# Shaping a nanobody against a UPF0033 domain

A proline sits at the head of a helix, just past a loop cysteine, on a UPF0033 domain-containing protein from the Terrabacteria group. This proline and its surroundings form the site for the nanobody followed here. All structures and binding outcomes below come from computational prediction, not from measurement.

Target sequence: MTTVDAKGYSCPEPVIMLRKAMMAKDNEYTVLVDNTASRENVTRYAEHQGYTVSVSEADGVYTLICRK

Starting nanobody: QVQLQESGGGLVAAGGSLRLSCAASGNISSIEATGWYRQAPGKERELVASIFSSGYLMYADSVKGRFTISRDNAKNTVYLAMASLKPEDTAVYYCAAGSLLFFLGDSDDDDLPAYWGQGTQVTVSS

Predicted complex (target, then binder):
């Protein structure tokens, strides 16, 4: 399981970080972001790459689970 | 609902410099990134440089160290300063804008930005 911790980053860095992790071509990625813009951007990117995204939120941190 | 207007193209000798401008108007609040694509004769359109709403910059490897993208927020204008130009840089240069997804350098040809300028010719003579 690959976790991309993008808390503290803003557009486009969380998407770039996920893109780098996806070079391993795994079936699942977990992305942590701390703002709604990053949540939306990472979700759109992951869906564009063919993943389904589940989002949960706790204490201002969004956890995005991207699965194929 | 977004208009992009390029200027600054032309003919320049190899080793020379040009600065392209892209003025944006209309409903620009939805723009996440602006960048420059180019298309050489007989080639596919390629992303050259991107500037994101955050100020983050990206460049194609072929132009790193020679091209600089910048933005003047007061004028809603994005610039591409091109230095050390080579004949291989000859192309029509297009300003483009839209979703950040199309300015990361790995999009399919079918995934293009929503907004485009009309293009400006850059010709670098040997």
């Amino acid at each position: 399981m690959t976790t991309v911790d993008a808390k503290g980053y803003s557009c486009p860095e969380p998407v770039i970080m996920l893109r780098k992790a996806m070079m391993a071509k795994d079936n699942e990625y977990t992305v942590l972001v701390d703002n709604t813009a990053s949540r939306e951007n990472v979700t759109r990117y992951a869906e564009h790459q063919g993943y389904t995204v589940s989002v949960s939120e706790a204490d201002g941190v969004y956890t995005l689970i991207c699965r194929k | 609902q977004v208009q992009l207007q390029e200027s600054g193209g032309g003919l320049v000798a190899a080793g020379g410099s040009l600065r392209l401008s892209c003025a944006a108007s209309g409903n620009i609040s939805s723009i996440e990134a602006t960048g420059w694509y180019r298309q050489a004769p007989g080639k596919e359109r390629e992303l050259v440089a991107s500037i994101f709403s955050s100020g983050y910059l990206m460049y194609a490897d072929s132009v790193k160290g020679r091209f600089t993208i910048s933005r003047d927020n007061a004028k809603n204008t994005v610039y591409l300063a091109m230095a050390s130009l080579k004949p291989e840089d000859t192309a029509v240069y297009y300003c483009a804008a839209g979703s950040l997804l199309f300015f990361l350098g790995d999009s399919d040809d079918d995934d293009l930005p929503a907004y485009w300028g009309q293009g400006t010719q850059v010709t670098v003579s040997s």

Residues are numbered sequentially along each chain, without an antibody numbering scheme. The target presents Ser10 and Cys11 in a loop, and Pro12, Glu13, Val15, Ile16, Arg19, Asn41, Arg44, Tyr45 and His48 on helices. Every replacement is in the nanobody, and each mutant is built from and compared with the current lead, initially the starting design.

## 1. L101S and L104I

With L101S and L104I, the mutant is expected to be a weaker binder. In CDR3, Leu101 rests against the target's Arg44, Tyr45 and His48, while Leu104 lies on Arg19 and Tyr45 and hydrogen-bonds to Arg19 through its backbone. The mutant has no reliable placement. Serine offers less nonpolar surface and isoleucine branches nearer the backbone, so either could be responsible.

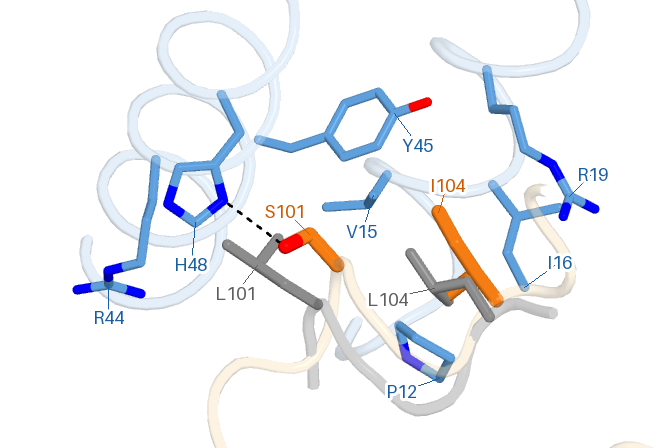
L101S and L104I near the target's Arg19, Arg44, Tyr45 and His48, with old side chains gray, new ones orange and target residues blue. Only one of the repeated predictions is pictured each time, with dashes for its possible hydrogen bonds; the text goes by what most predictions agree on, which may be fewer bonds.

## 2. L100V and D109P

L100V and D109P leave predicted binding about unchanged. The shorter Val100 keeps the target's Asn41 but no longer reaches Val15. CDR3 position 109 makes no lasting contact as either residue. The starting design remains the current lead.

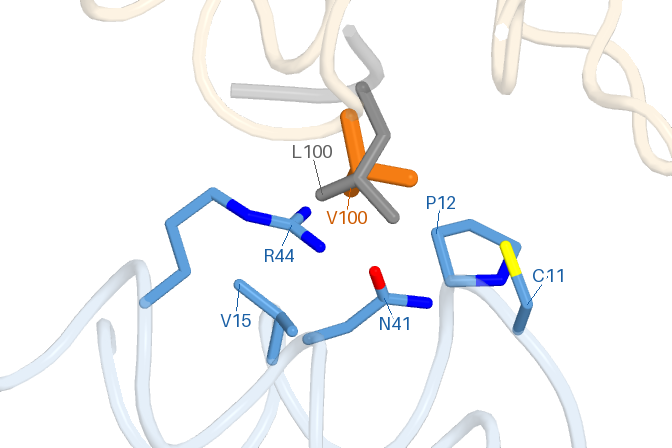
L100V beside the target's Val15 and Asn41.

## 3. Y56W, S99H, G105Y and D106G

Together, Y56W, S99H, G105Y and D106G are predicted to destabilize the complex. Tyr56 in CDR2 covers the target's Pro12, Glu13 and Ile16. In CDR3, Ser99 hydrogen-bonds to Arg44, Gly105 grazes Arg19, and Asp106 forms a salt bridge with Arg19. Added bulk or the missing charge may matter, but the mutant's position is too uncertain to tell.

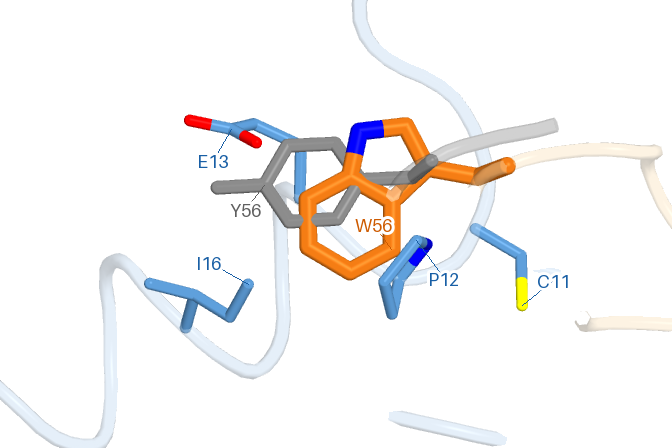
Y56W near the target's Pro12, Glu13 and Ile16.

## 4. F52N and D111W

The pair F52N and D111W is expected to hurt. Phe52 in CDR2 lies on the target's Pro12, a natural partner for an aromatic ring, and Asp111 in CDR3 hydrogen-bonds to His48. No dependable arrangement emerges, plausibly because asparagine covers proline poorly or tryptophan cannot stand in for the small acid.

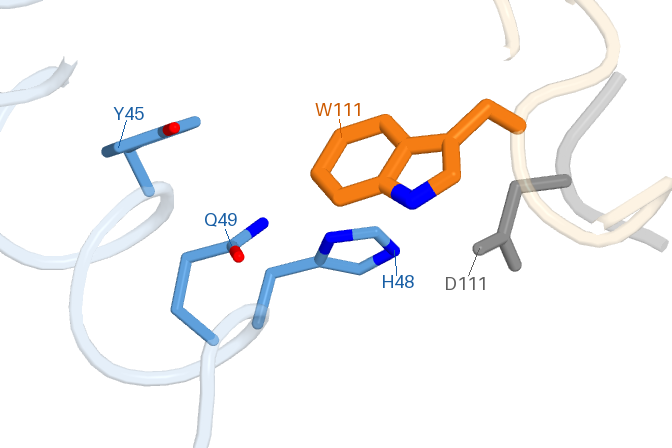
D111W, laid onto the earlier pose, near the target's Tyr45, His48 and Gln49.

## 5. T34I, Y56F, L101F and G105M

Combining T34I, Y56F, L101F and G105M makes little difference to predicted binding. Phe56 keeps the target's Pro12 and Glu13 but loses Ile16, and the nanobody's Phe101 and Asp111 no longer press against His48. Met105 gains a backbone hydrogen bond to Arg19, which may compensate. CDR1 position 34 stays off the interface.

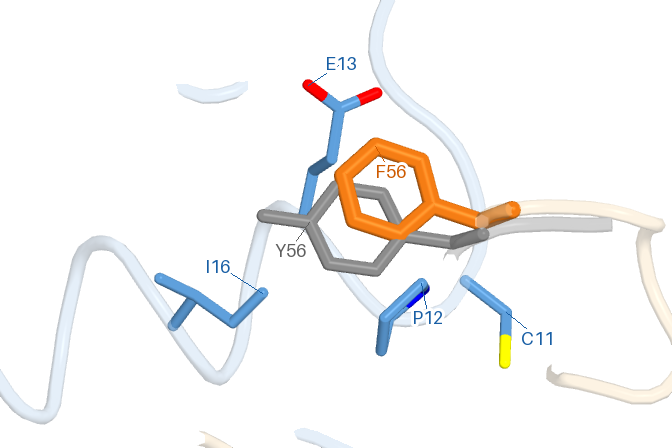
Y56F beside the target's Pro12, Glu13 and Ile16.

## 6. S107D and D109P

S107D with D109P is expected neither to help nor to hurt. These CDR3 positions have no consistent hold on the target before or after, which fits the outcome.

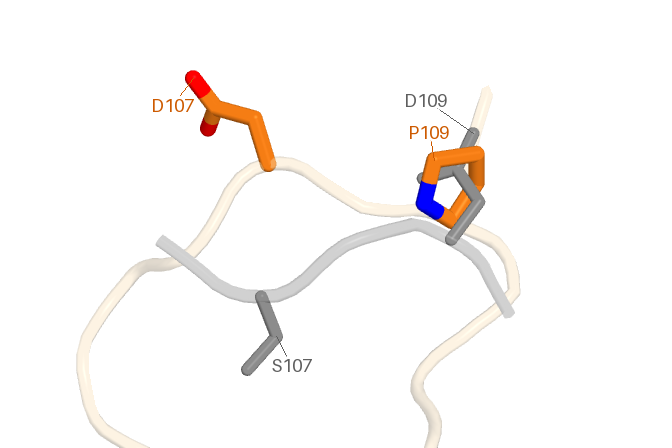
S107D and D109P, with the old binder laid onto the new pose and no target residue close enough to draw.

## 7. T34M and D109P

For T34M and D109P, predicted stability is much the same. Neither position engages the target, and although the nanobody's Leu100 slips off Val15, there is no evident cost.

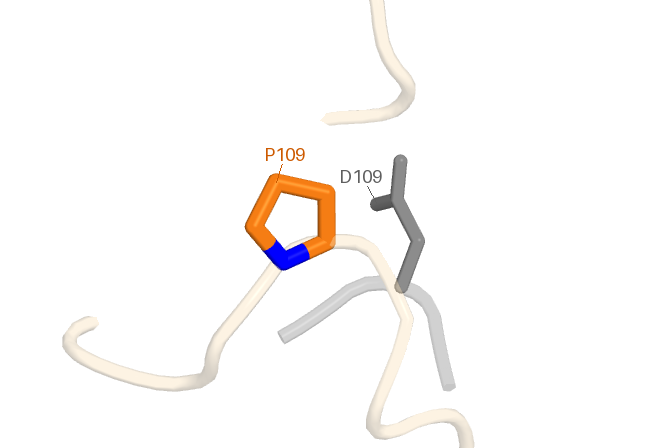
D109P, with no target residue close enough to draw.

## 8. S53R, G105L, D108P and D109P

The combination of S53R, G105L, D108P and D109P is predicted to boost binding. Where glycine only brushed the target's Arg19, Leu105 lies against Tyr45 and His48, and Pro109 also meets His48. Arg53 in CDR2 and Pro108 make no steady contact.

Nearby, the nanobody's Leu100 trades Val15 for Cys11 and Pro12, and Leu101 picks up Val15. The salt bridge from CDR1's Glu32 to Arg44 and the hydrogen bond from Asp111 to His48 disappear. Broader nonpolar contact, perhaps with a proline-stiffened loop, may outweigh those losses, though no single replacement can be credited. This mutant becomes the current lead.

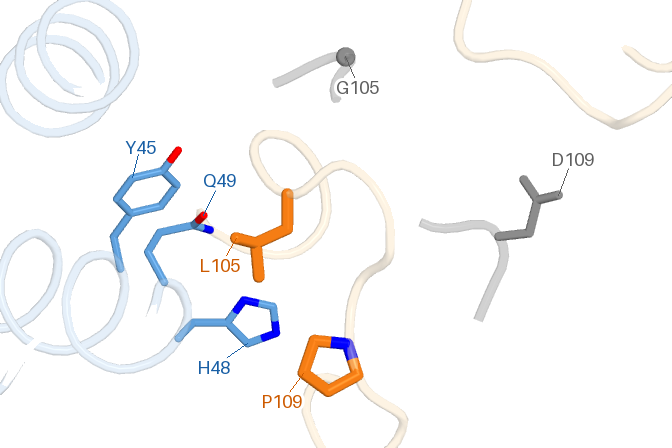
G105L and D109P near the target's Tyr45, His48 and Gln49, with the old binder laid onto the new pose.

## 9. F52L, Y56W, L101M and L104A

F52L, Y56W, L101M and L104A give what is expected to be a much weaker binder. In the current lead, Phe52 and Tyr56 flank the target's Pro12, Leu101 touches Val15, Arg44 and Tyr45, and Leu104 now covers Val15 and Ile16. The mutant cannot be placed with confidence. Reshaping so much of this nonpolar face probably spoils its fit.

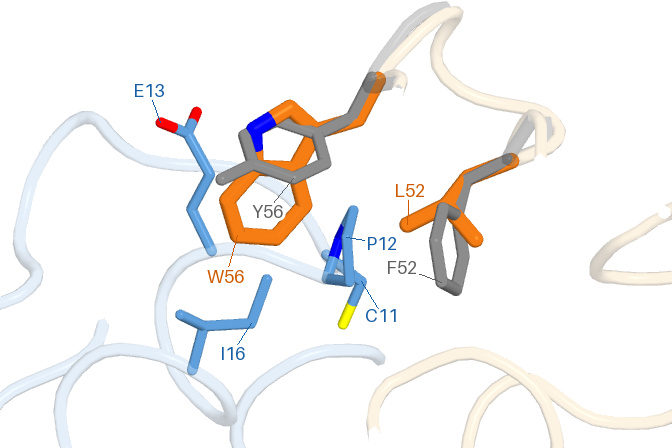
F52L and Y56W, laid onto the earlier pose, near the target's Pro12, Glu13 and Ile16.

## 10. L100F, L104R, L105M and S107D

Introducing L100F, L104R, L105M and S107D is predicted to destabilize the complex greatly. The three leucines cover target surface from Cys11 and Pro12 across to Tyr45 and His48, which Ser107 just skims. No trustworthy pose results. Arg104 is a reasonable suspect, since it would bring positive charge to Val15 and Ile16, close to Arg19, but it is not tested alone.

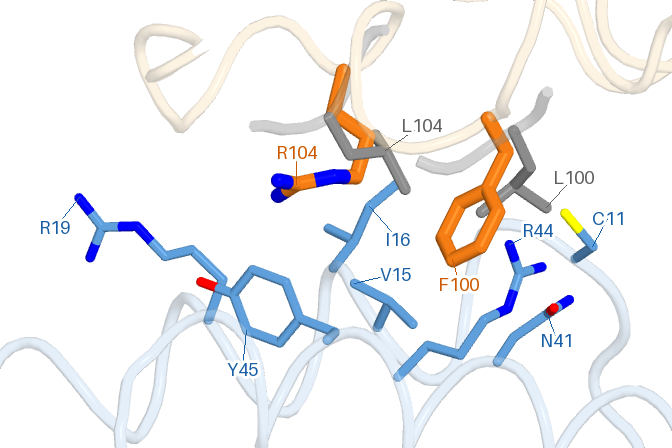
L100F and L104R near the target's Val15, Ile16, Arg19 and Asn41.

## 11. L100F and L101M

L100F plus L101M is expected to bind about as well as the current lead. The pose shifts: Phe100 exchanges the target's Pro12 for Val15 and Arg44, and Met101 exchanges Val15 for His48. The nanobody's Glu32 regains its salt bridge and Met58 touches Ile16, but Leu105 leaves Tyr45 and His48. Gains and losses appear to cancel, and the replacements are not kept.

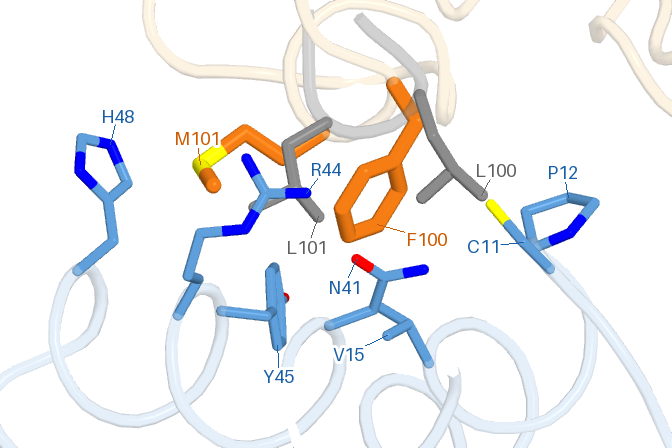
L100F and L101M among the target's Val15, Asn41, Arg44, Tyr45 and His48.

## 12. L101F

On its own, L101F is predicted to diminish binding. The ring keeps the target's Arg44 and Tyr45 but loses Val15. The nanobody's Leu100 also leaves Cys11 and Pro12, and Leu105 leaves His48, while Asp106 gains a salt bridge to Arg19. The rigid ring seems to unsettle neighboring contacts, a cost that the different loop or companion replacements of mutant 5 may have masked.

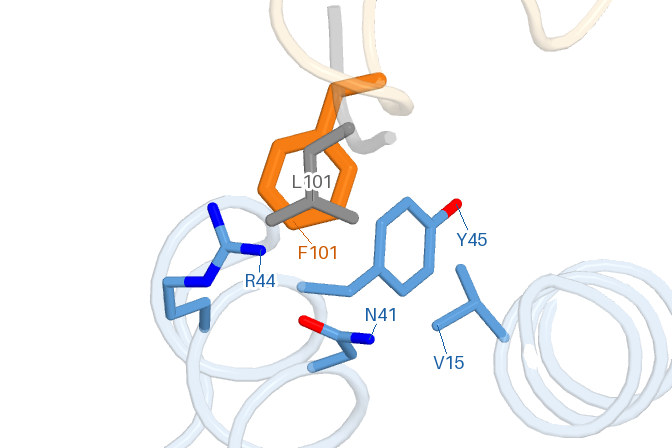
L101F beside the target's Val15, Arg44 and Tyr45.

## 13. S54Q, Y56R, L104P and L112Y

As a set, S54Q, Y56R, L104P and L112Y are expected to hurt badly. Ser54 in CDR2 lies lightly against the target's Ser10, Cys11 and Pro12, and Leu112 in CDR3 touches Arg44. The mutant's placement is unresolved. Arginine removes the ring over Pro12, and proline could distort the backbone that hydrogen-bonds to Arg19, so several causes are possible.

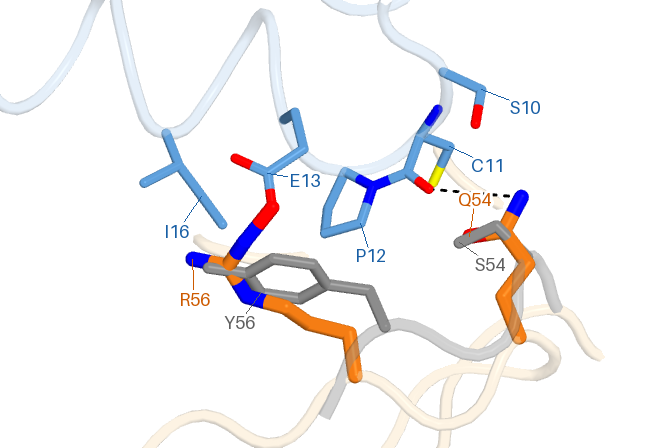
S54Q and Y56R near the target's Ser10, Cys11, Pro12 and Ile16.

## 14. L100V

L100V alone is predicted to stabilize the complex. Valine touches the target's Cys11, Pro12 and Asn41 just as leucine does, so the contacts do not explain the gain. It made no clear difference alongside D109P in mutant 2, suggesting that its value depends on the surrounding loop. Val100 joins the current lead.

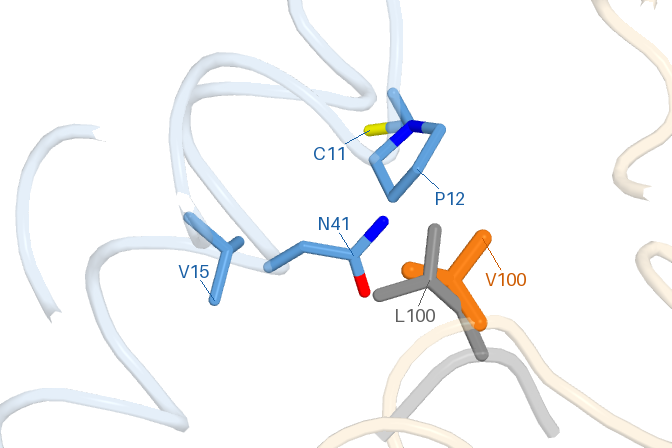
L100V beside the target's Cys11, Pro12 and Asn41.

## 15. S54D, Y56F, L101W and D111S

With S54D, Y56F, L101W and D111S, predicted binding is sharply diminished. In the current lead, Ser54 hydrogen-bonds to the backbone of the target's Cys11, and Asp111 forms a salt bridge with Arg44. No convincing pose is found. Both links are at risk, and tryptophan may crowd Leu101's place among Val15, Asn41, Arg44 and Tyr45. Y56F was tolerated in mutant 5, making it a less obvious suspect.

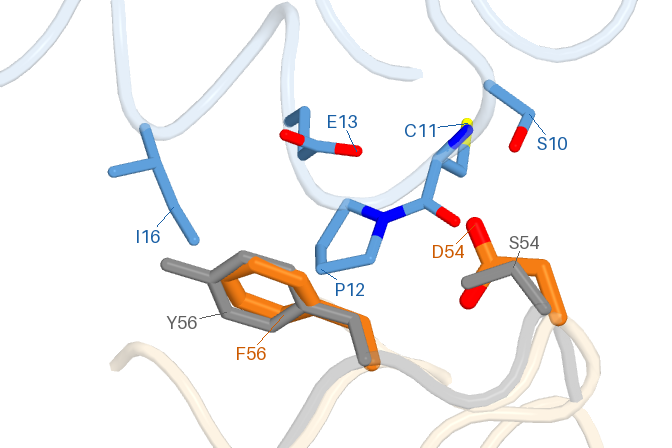
S54D and Y56F, laid onto the earlier pose, near the target's Ser10, Cys11, Pro12 and Glu13.

## 16. T34M and L112S

The mutant carrying T34M and L112S is expected to be a stronger binder. Ser112 gives up leucine's contact with the target's Arg44, and Met34 stays clear of the target. The nanobody's Glu32 gains a hydrogen bond to Asn41, while Val100 loses Cys11 and Leu101 loses Val15 and Asn41. These changes do not readily explain the result, which may be indirect. Both replacements enter the current lead.

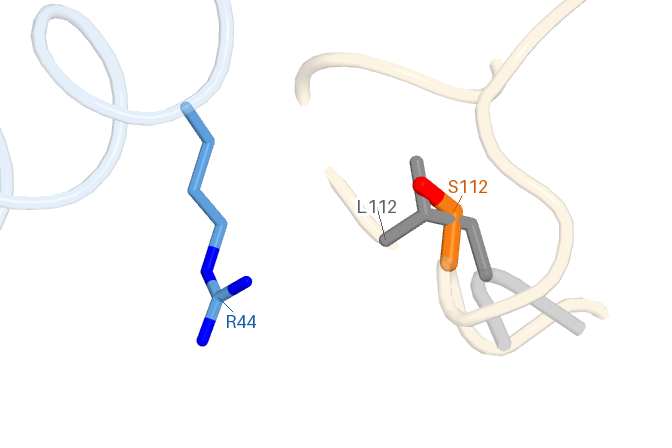
L112S near the target's Arg44.

## 17. F52W and L104Y

F52W and L104Y are predicted to destabilize the complex severely. Phe52 and Leu104 both touch the target's Pro12, and Leu104 also covers Val15 and Ile16 while its backbone bonds to Arg19. The mutant has no well-defined position, perhaps because the larger rings overfill this shared space.

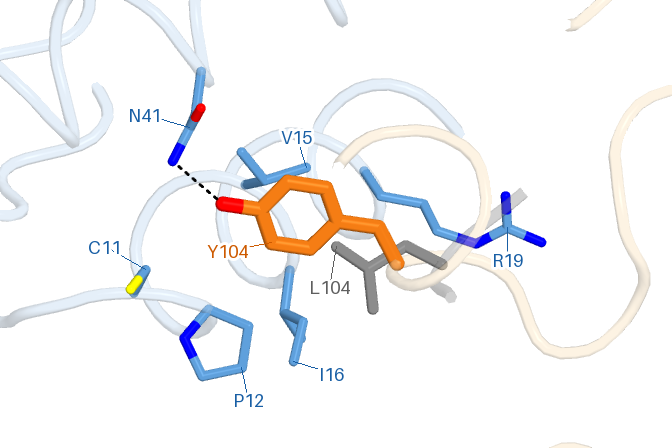
L104Y among the target's Pro12, Val15, Ile16 and Arg19.

## 18. S107D and P113F

Pairing S107D with P113F is expected to help. Position 107 hydrogen-bonds to the target's His48 through its backbone as either residue, and CDR3 position 113 makes no persistent contact. The nanobody's Val100 recovers Cys11 and Leu101 recovers Val15, while Leu105 loses His48. A subtle reseating of the loop may be responsible, and both replacements are kept.

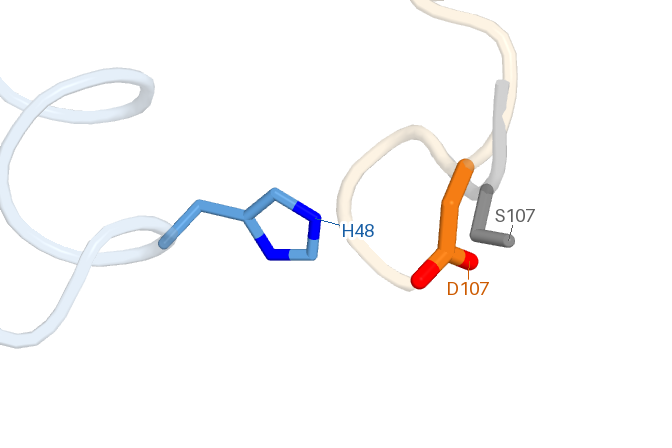
S107D beside the target's His48.

## What the target asks of a binder

Mutant 18 is the best design overall, expected to be a far stronger binder than the start, with a confidently modelled interface. It carries T34M, S53R, L100V, G105L, S107D, D108P, D109P, L112S and P113F.

Final nanobody: QVQLQESGGGLVAAGGSLRLSCAASGNISSIEAMGWYRQAPGKERELVASIFRSGYLMYADSVKGRFTISRDNAKNTVYLAMASLKPEDTAVYYCAAGSVLFFLLDDPPDDSFAYWGQGTQVTVSS

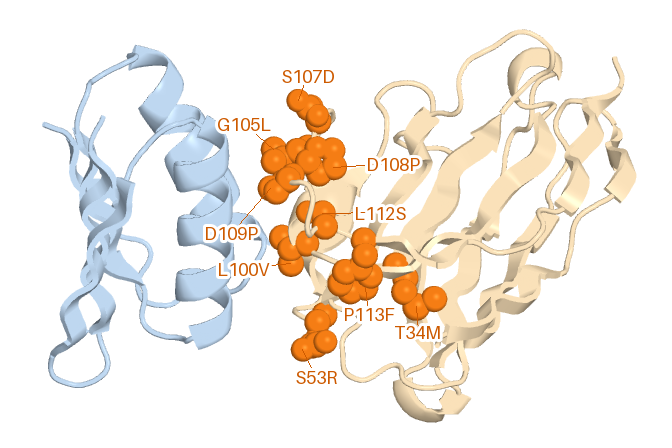
The final complex, with the target pale blue, the nanobody pale orange and side chains that differ from the start as orange spheres.

The predictions favor a nonpolar core around the target's Pro12, Val15, Ile16 and Tyr45. CDR2 supplies the aromatic rings of Phe52 and Tyr56. CDR3 supplies compact aliphatic side chains: Val100 against Cys11, Pro12 and Asn41; Leu101 against Val15, Arg44 and Tyr45; Leu104 across Pro12, Val15, Ile16 and Arg19; and Leu105 on Tyr45. Pro109 adds a contact with His48.

Around that core, the modelled interface uses a small hydroxyl at 54 for the Cys11 backbone, and acids at 32 and 111 for Asn41 and Arg44. The nanobody's backbone at 104 and 107 bonds to Arg19 and His48.

The predictions argue against phenylalanine at 101 in the remodelled loop. They also discourage disturbing Phe52 or Leu104, or placing tryptophan or arginine at 56: every such mutant fares worse, although each carries other replacements too. The favored binder preserves these anchors and varies the CDR3 positions around them.